# Mutating a minibinder against a Rhodobacterales hydrolase

The target is a predicted hydrolase from Rhodobacterales, possibly one domain of a larger protein. Its binding site spans several helices and loops, mixing aromatic and aliphatic side chains with acidic and basic ones.

Target sequence: MQSKLSHIKHWVFDLDHTLYSPKIRLFDQIEVLMNTYLKKTLNVTQEKAVYLRKYYWEEYGTTLAGLMAEQHVDPKYYLEFVHNINLDNLEENSDLAAHINSLPGDKIIFTNGSRMHAVNVSKALGLYECFSEFYGTEDAMLIPKPQKKAFDTIFELSKINPKQAIMFEDDPRNLVEPFKMGMKTALIGDFLQTEYIHFNAPDLNTFFANELNG

Starting binder, 65 residues: MEMLNPEEKDVKVAELEAYLAELEAQQAALRAQGYPEDSPEAKAVRSAINDTFIEIRDVKYPGIL

Predicted starting complex, target first:
């Protein structure tokens, strides 16, 4: 363990596009199901469903937040519907499993997706047994990252000390609050050199190879 | 509200990535000229890099998160 990470006891992982590559295109399936849900639930055309999905996202931060504010929806059913996707394109990643299992302390998932989506993706990747907890948007009172309240809620629930934690994310907006809280921050995917990002790596296997083997 | 088909998204992403590369070159040039990181010039370039990086993501994944 490199000295930069010797204090870490809590390893916090985003799910989508962090534990697997966006080249798998799982979001294409989710987008179709979101549009289908809106079309059927609101009795609107496909074109109107696409418009409303983007409108709710822009006005409320997520489509679900907009639906809850302007419609009468069951958020549990919505999340089950939009995350009912085919995971066959995900492949087991035994190298990553070995890296995560070698880490001292707790390893958790913190996603804006549903808890069950996190579980299902983790199983398809061969990573399910690596994590002690799976936190979905349900656990953050349906308040999404990067809102501070989402982080406060999850880290209170999980008893994480941010000064002994690292956050892995593909979206730099989700690293700003962790940085302010004293966490180490790692951006996975395309590189962004900025003061609130401590580490950049194209994928987690590369991150761990660079930071654990020296 | 902007709706881009897959080909239009690819073109827009490529344009933004080229602009991002230009901004990164500007940042490197300021550093080579000895501008402090807290100078107005360095701050402006860094802010534009951050905003452009985020815009690329929003073009790729509009309204999915």
């Amino acid at each position: 363990m490199q000295s930069k990470l010797s204090h870490i006891k809590h390893w916090v992982f985003d799910l989508d596009h962090t534990l697997y590559s966006p080249k798998i295109r799982l979001f294409d399936q989710i987008e179709v199901l979101m549009n289908t849900y809106l079309k059927k639930t609101l009795n609107v055309t496909q074109e109107k469903a696409v418009y409303l999905r983007k409108y709710y996202w822009e006005e409320y931060g997520t489509t679900l937040a907009g639906l809850m504010a302007e419609q009468h929806v069951d958020p549990k059913y919505y999340l089950e519907f939009v995350h009912n996707i085919n995971l066959d394109n995900l492949e087991e990643n035994s190298d990553l499993a070995a890296h995560i299992n070698s880490l001292p302390g707790d390893k958790i998932i913190f996603t804006n997706g549903s808890r069950m989506h996190a579980v299902n993706v983790s199983k398809a990747l061969g990573l399910y047994e690596c994590f002690s907890e799976f936190y979905g948007t349900e656990d953050a009172m349906l308040i999404p990252k990067p809102q501070k309240k989402a982080f406060d809620t999850i880290f209170e629930l999980s008893k994480i000390n941010p000064k002994q934690a690292i956050m892995f994310e593909d979206d730099p907006r989700n690293l700003v609050e962790p940085f302010k809280m004293g966490m180490k921050t790692a951006l996975i995917g395309d590189f962004l050199q900025t003061e609130y990002i401590h580490f950049n790596a194209p994928d987690l296997n590369t991150f761990f190879a660079n930071e654990l083997n020296g | 509200m902007e709706m881009l088909n897959p080909e239009e998204k690819d073109v827009k992403v490529a344009e933004l990535e080229a602009y991002l590369a230009e901004l990164e070159a500007q940042q490197a040039a300021l550093r080579a000229q000895g501008y402090p990181e807290d100078s107005p010039e360095a701050k402006a370039v860094r802010s534009a890099i951050n905003d452009t990086f985020i815009e690329i993501r929003d073009v790729k994944y509009p309204g999915i998160l």

All structures and binding changes here are computed, not measured in the lab.

The starting binder meets the site mainly through its second helix and two terminal loops. Each variant is built on the baseline, the best design up to that point, and compared with it.

1. The N50R+R57F variant is thought to leave the binder far less able to bind the target. In the baseline's second helix, N50 hydrogen-bonds to target Y196, while R57 forms salt bridges with target D170 and D171. The variant has no reliable pose. Putting a phenyl ring beside two carboxylates is a plausible cause, but the mutations cannot be judged separately. The starting design stays.

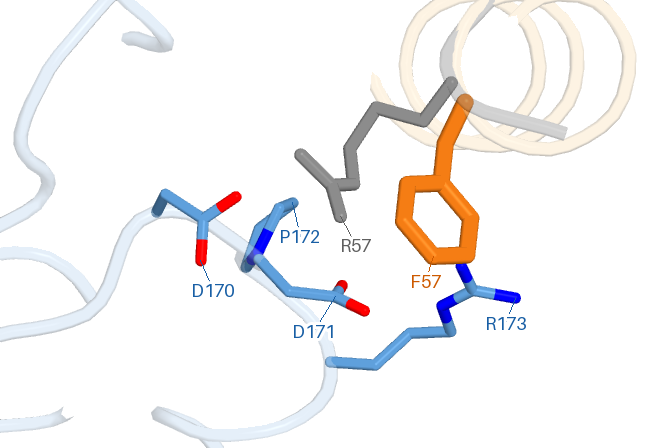
R57F, laid onto the earlier pose, near target D170, D171, P172 and R173, with the old side chain gray, the new one orange and target residues blue. The close-ups each come from a single predicted structure, whose polar contacts are dashed; the text follows the consensus of the predictions, so the two can differ.

2. Y61S is predicted to bind more weakly than the baseline and is dropped. Near the end of the second helix, tyrosine rests against target H17 and F27. Serine hydrogen-bonds to H17 but no longer reaches F27. Salt bridges gained elsewhere do not make up the difference, which suggests that this spot wants a ring.

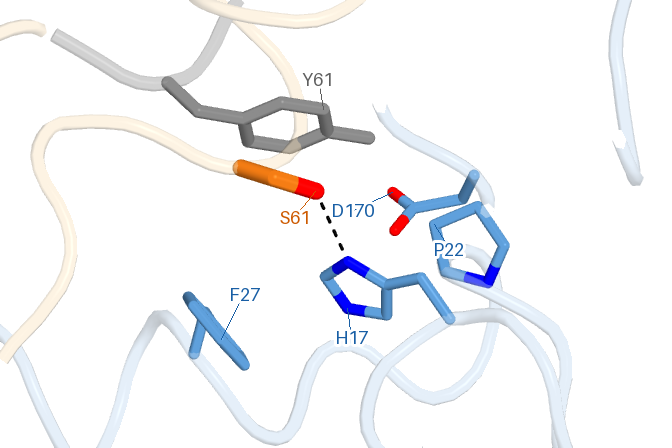
Y61S with target H17, P22, F27 and D170.

3. Y61F does essentially nothing to predicted binding. Phenylalanine keeps the contacts with target H17 and F27 and adds target P22, so the tyrosine hydroxyl appears dispensable. The baseline is unchanged.

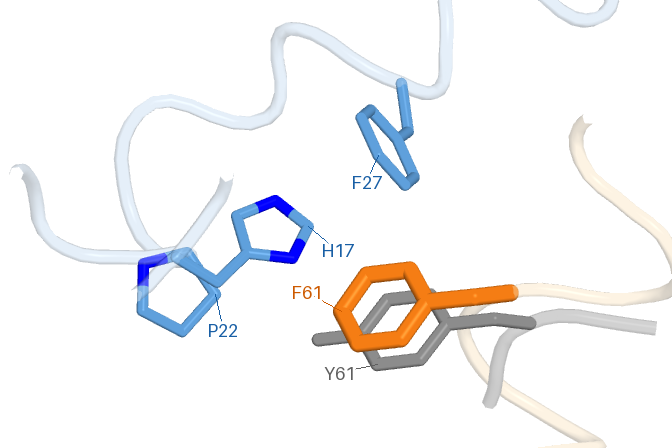
Y61F with target H17, P22 and F27.

4. The F53Y+I54A variant is expected to be far less able to bind, and is discarded. In the middle of the second helix, F53 sits among target P172, L187, D190 and L192, and I54 leans on target R173. No dependable pose emerges for the variant. The added hydroxyl may crowd the site, or alanine may leave a gap; the pair does not tell us which.

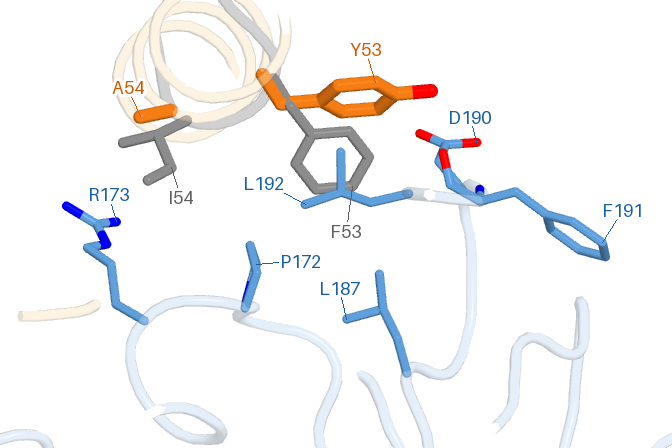
F53Y+I54A, laid onto the earlier pose, with target P172, R173, L187, D190, F191 and L192.

5. R46Y comes out weaker than the baseline in the prediction and is not kept. On the second helix, arginine only grazes target T194, and tyrosine only grazes target Q193. Such marginal contacts do not explain the loss.

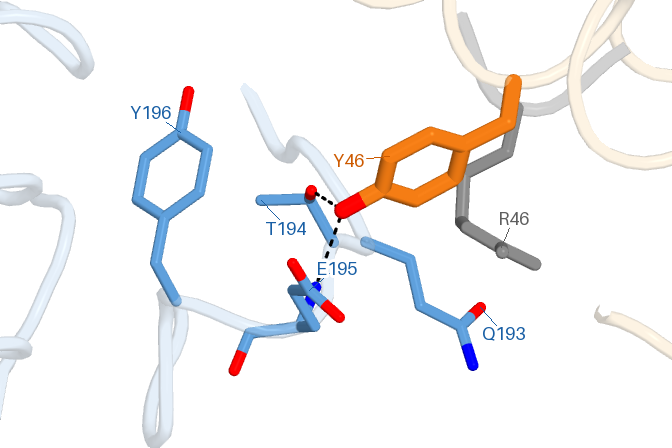
R46Y with target Q193, T194, E195 and Y196.

6. M3L+F53H improves predicted binding and becomes the baseline. In the N-terminal loop, leucine keeps methionine's contacts with target V50 and K54 and adds target R53 and W57. Histidine stays against target D190 and L192, and now hydrogen-bonds to D190 and the backbone of target F191. Binder N50 also gains a hydrogen bond to the backbone of target Q193. A small polar ring seems well suited to this partly polar loop, though either mutation could be responsible.

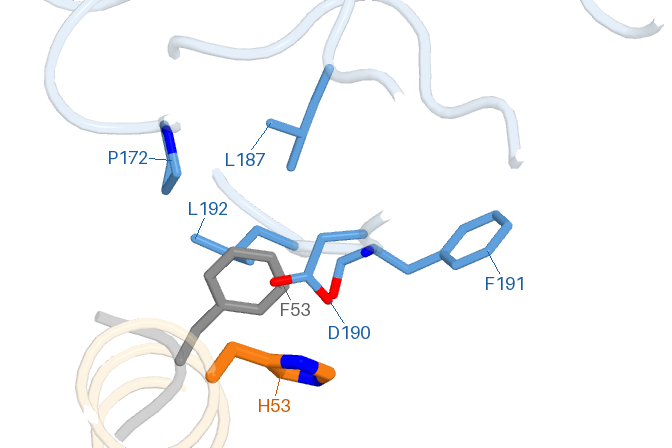
F53H with target P172, L187, D190, F191 and L192.

7. I54T is thought to leave the binder far less able to bind, and is rejected. Isoleucine lies against target P172 and R173, whereas the smaller, polar threonine merely brushes target R173 and L192. Hydrophobic bulk evidently matters here, which would also fit the result for the pair containing I54A.

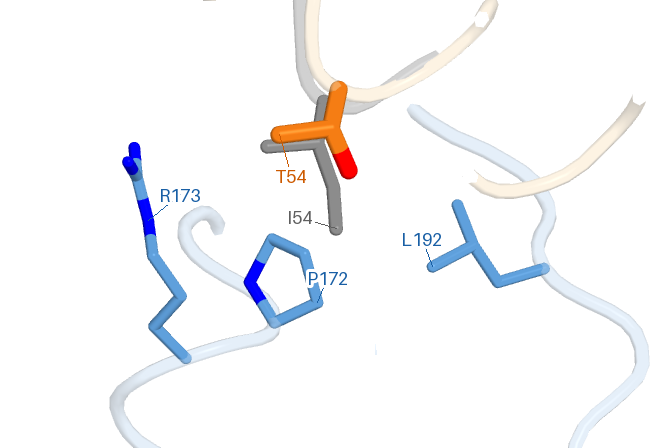
I54T with target P172, R173 and L192.

8. E2R+H53W is predicted to be far weaker than the baseline, which stands. Near the N-terminus, glutamate hardly reaches target K54, and arginine finds no stable partner. Tryptophan still touches target D190 and L192 but loses both of histidine's hydrogen bonds. That makes the larger ring the likelier culprit, although an added positive charge near target K54 could contribute.

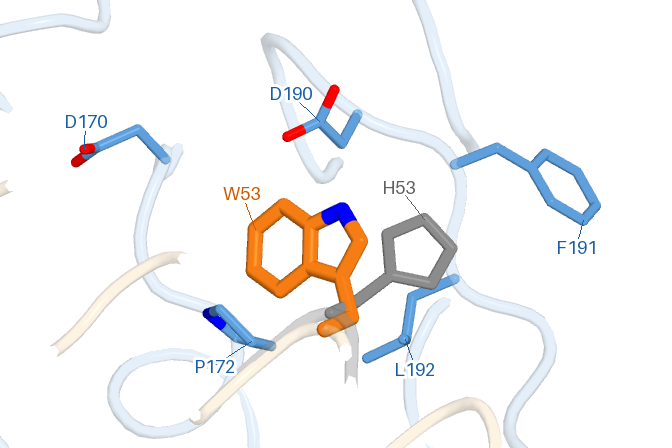
H53W with target D170, P172, D190, F191 and L192.

9. M1V has essentially no effect on modelled binding and is not carried forward. Valine retains methionine's contact with target W57, but the backbone hydrogen bond to target E58 disappears. That bond seems to count for little at the very end of the chain.

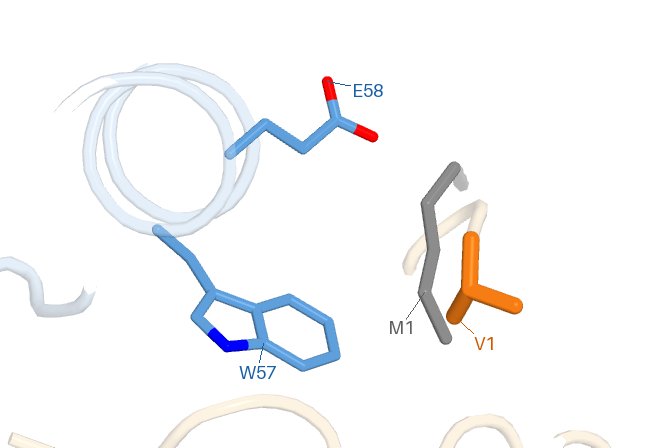
M1V with target W57 and E58.

10. The G63A+I64R variant is expected to bind about as well as the baseline, which is retained. In the C-terminal loop, neither glycine nor alanine makes more than glancing contact. Isoleucine covers target F27, I30, E31 and M34, while arginine lies against target W57 instead. Binder L65 picks up target F27, and binder R57 regains a hydrogen bond to the backbone of target D170, perhaps offsetting the lost packing.

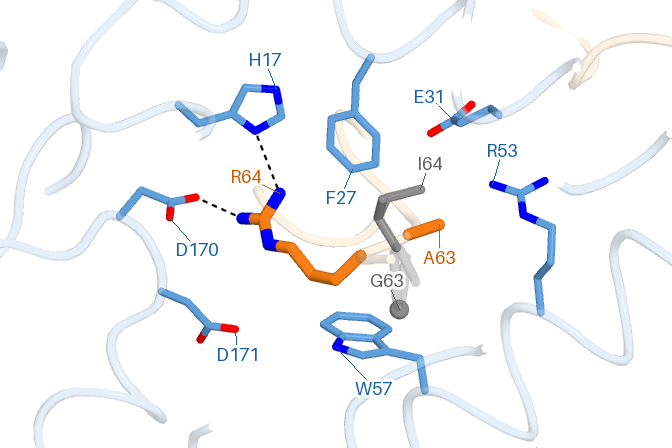
G63A+I64R with target H17, F27, E31, R53, W57, D170 and D171.

11. D10E is computed to be equivalent to the baseline and is set aside. Neither side chain holds a lasting target contact from this position in the first helix, so lengthening it while keeping the charge understandably changes little.

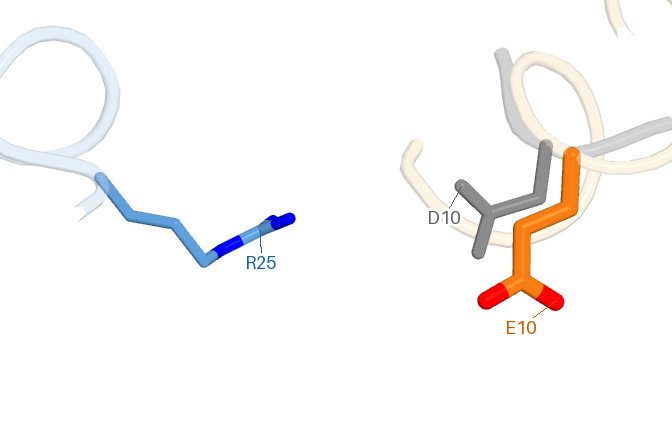
D10E with target R25.

12. Y61F, now alongside M3L+F53H, improves predicted binding and is carried forward. Both rings touch target H17, P22 and F27. Elsewhere, binder D10 gains a salt bridge with target R25, and the backbone of binder L65 hydrogen-bonds to target Y78. Removing the hydroxyl may let the helix settle differently, but the local contacts do not explain why a previously neutral mutation helps here.

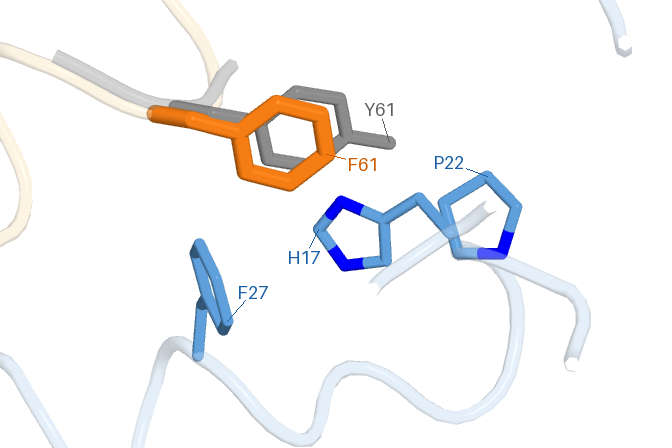
Y61F with target H17, P22 and F27.

13. L65E is thought to leave the binder just as able to bind, so the baseline holds. The terminal leucine touches target H83 and G113, with backbone hydrogen bonds to target T63, L64 and Y78. Glutamate instead meets target T62 and N112, and its backbone bonds to target H83. Exchanging partners so freely suggests an adaptable chain end.

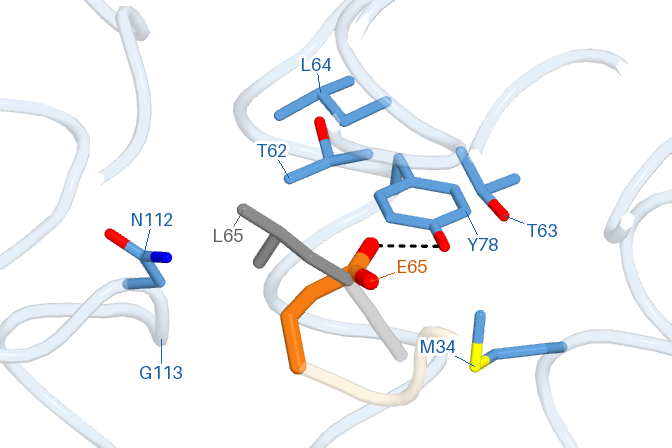
L65E with target M34, T62, T63, L64, Y78, N112 and G113.

14. P62A is predicted to bind more strongly and becomes the baseline. Just past the second helix, proline touches target E31 and W57; alanine keeps only W57. The gains are next door: the backbone of binder G63 hydrogen-bonds to target R53, and binder I64 adds contacts with target I30 and M34. Releasing proline's backbone constraint probably lets the loop fit more closely.

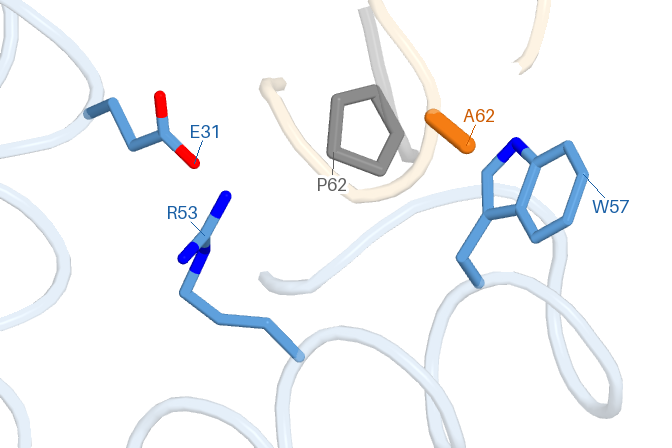
P62A with target E31, R53 and W57.

15. D58L reduces predicted binding and is not adopted. From the second helix, aspartate touches target W57 and forms a salt bridge with target R173. Leucine preserves the first contact but cannot pair with the arginine, so the lost charge is the likely cause.

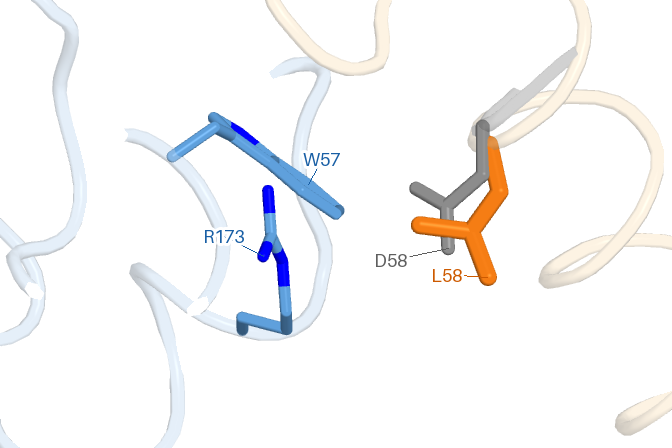
D58L with target W57 and R173.

The best design is variant 14, which carries M3L+F53H+Y61F+P62A. It is predicted to bind far better than the starting design, with a confidently modelled interface.

Final sequence: MELLNPEEKDVKVAELEAYLAELEAQQAALRAQGYPEDSPEAKAVRSAINDTHIEIRDVKFAGIL

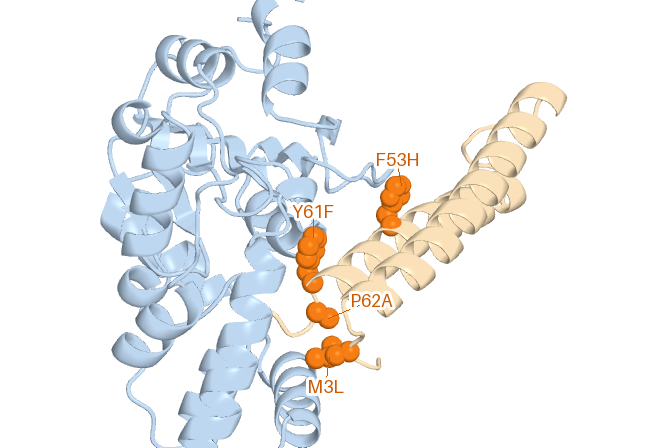
The final complex, with the target pale blue, the binder pale orange and side chains that differ from the start shown as orange spheres.

For this target, the predictions favor a second helix that combines matched charges with well-sized packing groups. Binder R57 pairs with target D170 and D171, and binder D58 with target R173. Binder position 54 wants a substantial hydrophobe such as isoleucine, which finally rests on target L192. Position 61 wants an aromatic ring against target H17 and P22, preferably phenylalanine in the later background. Histidine at binder position 53 suits the target's D190–L192 loop, although it was only introduced together with L3, which lies against target V50, R53 and K54.

Beyond the helix, the predictions favor alanine over proline at binder position 62, while positions 1, 10 and 63–65 tolerate the mutations tried. They argue against shrinking binder residues 54 or 61, removing the charge at 58, or placing tyrosine at 46. On the less direct evidence of paired mutations, larger rings at 53 and N50R+R57F are also best avoided.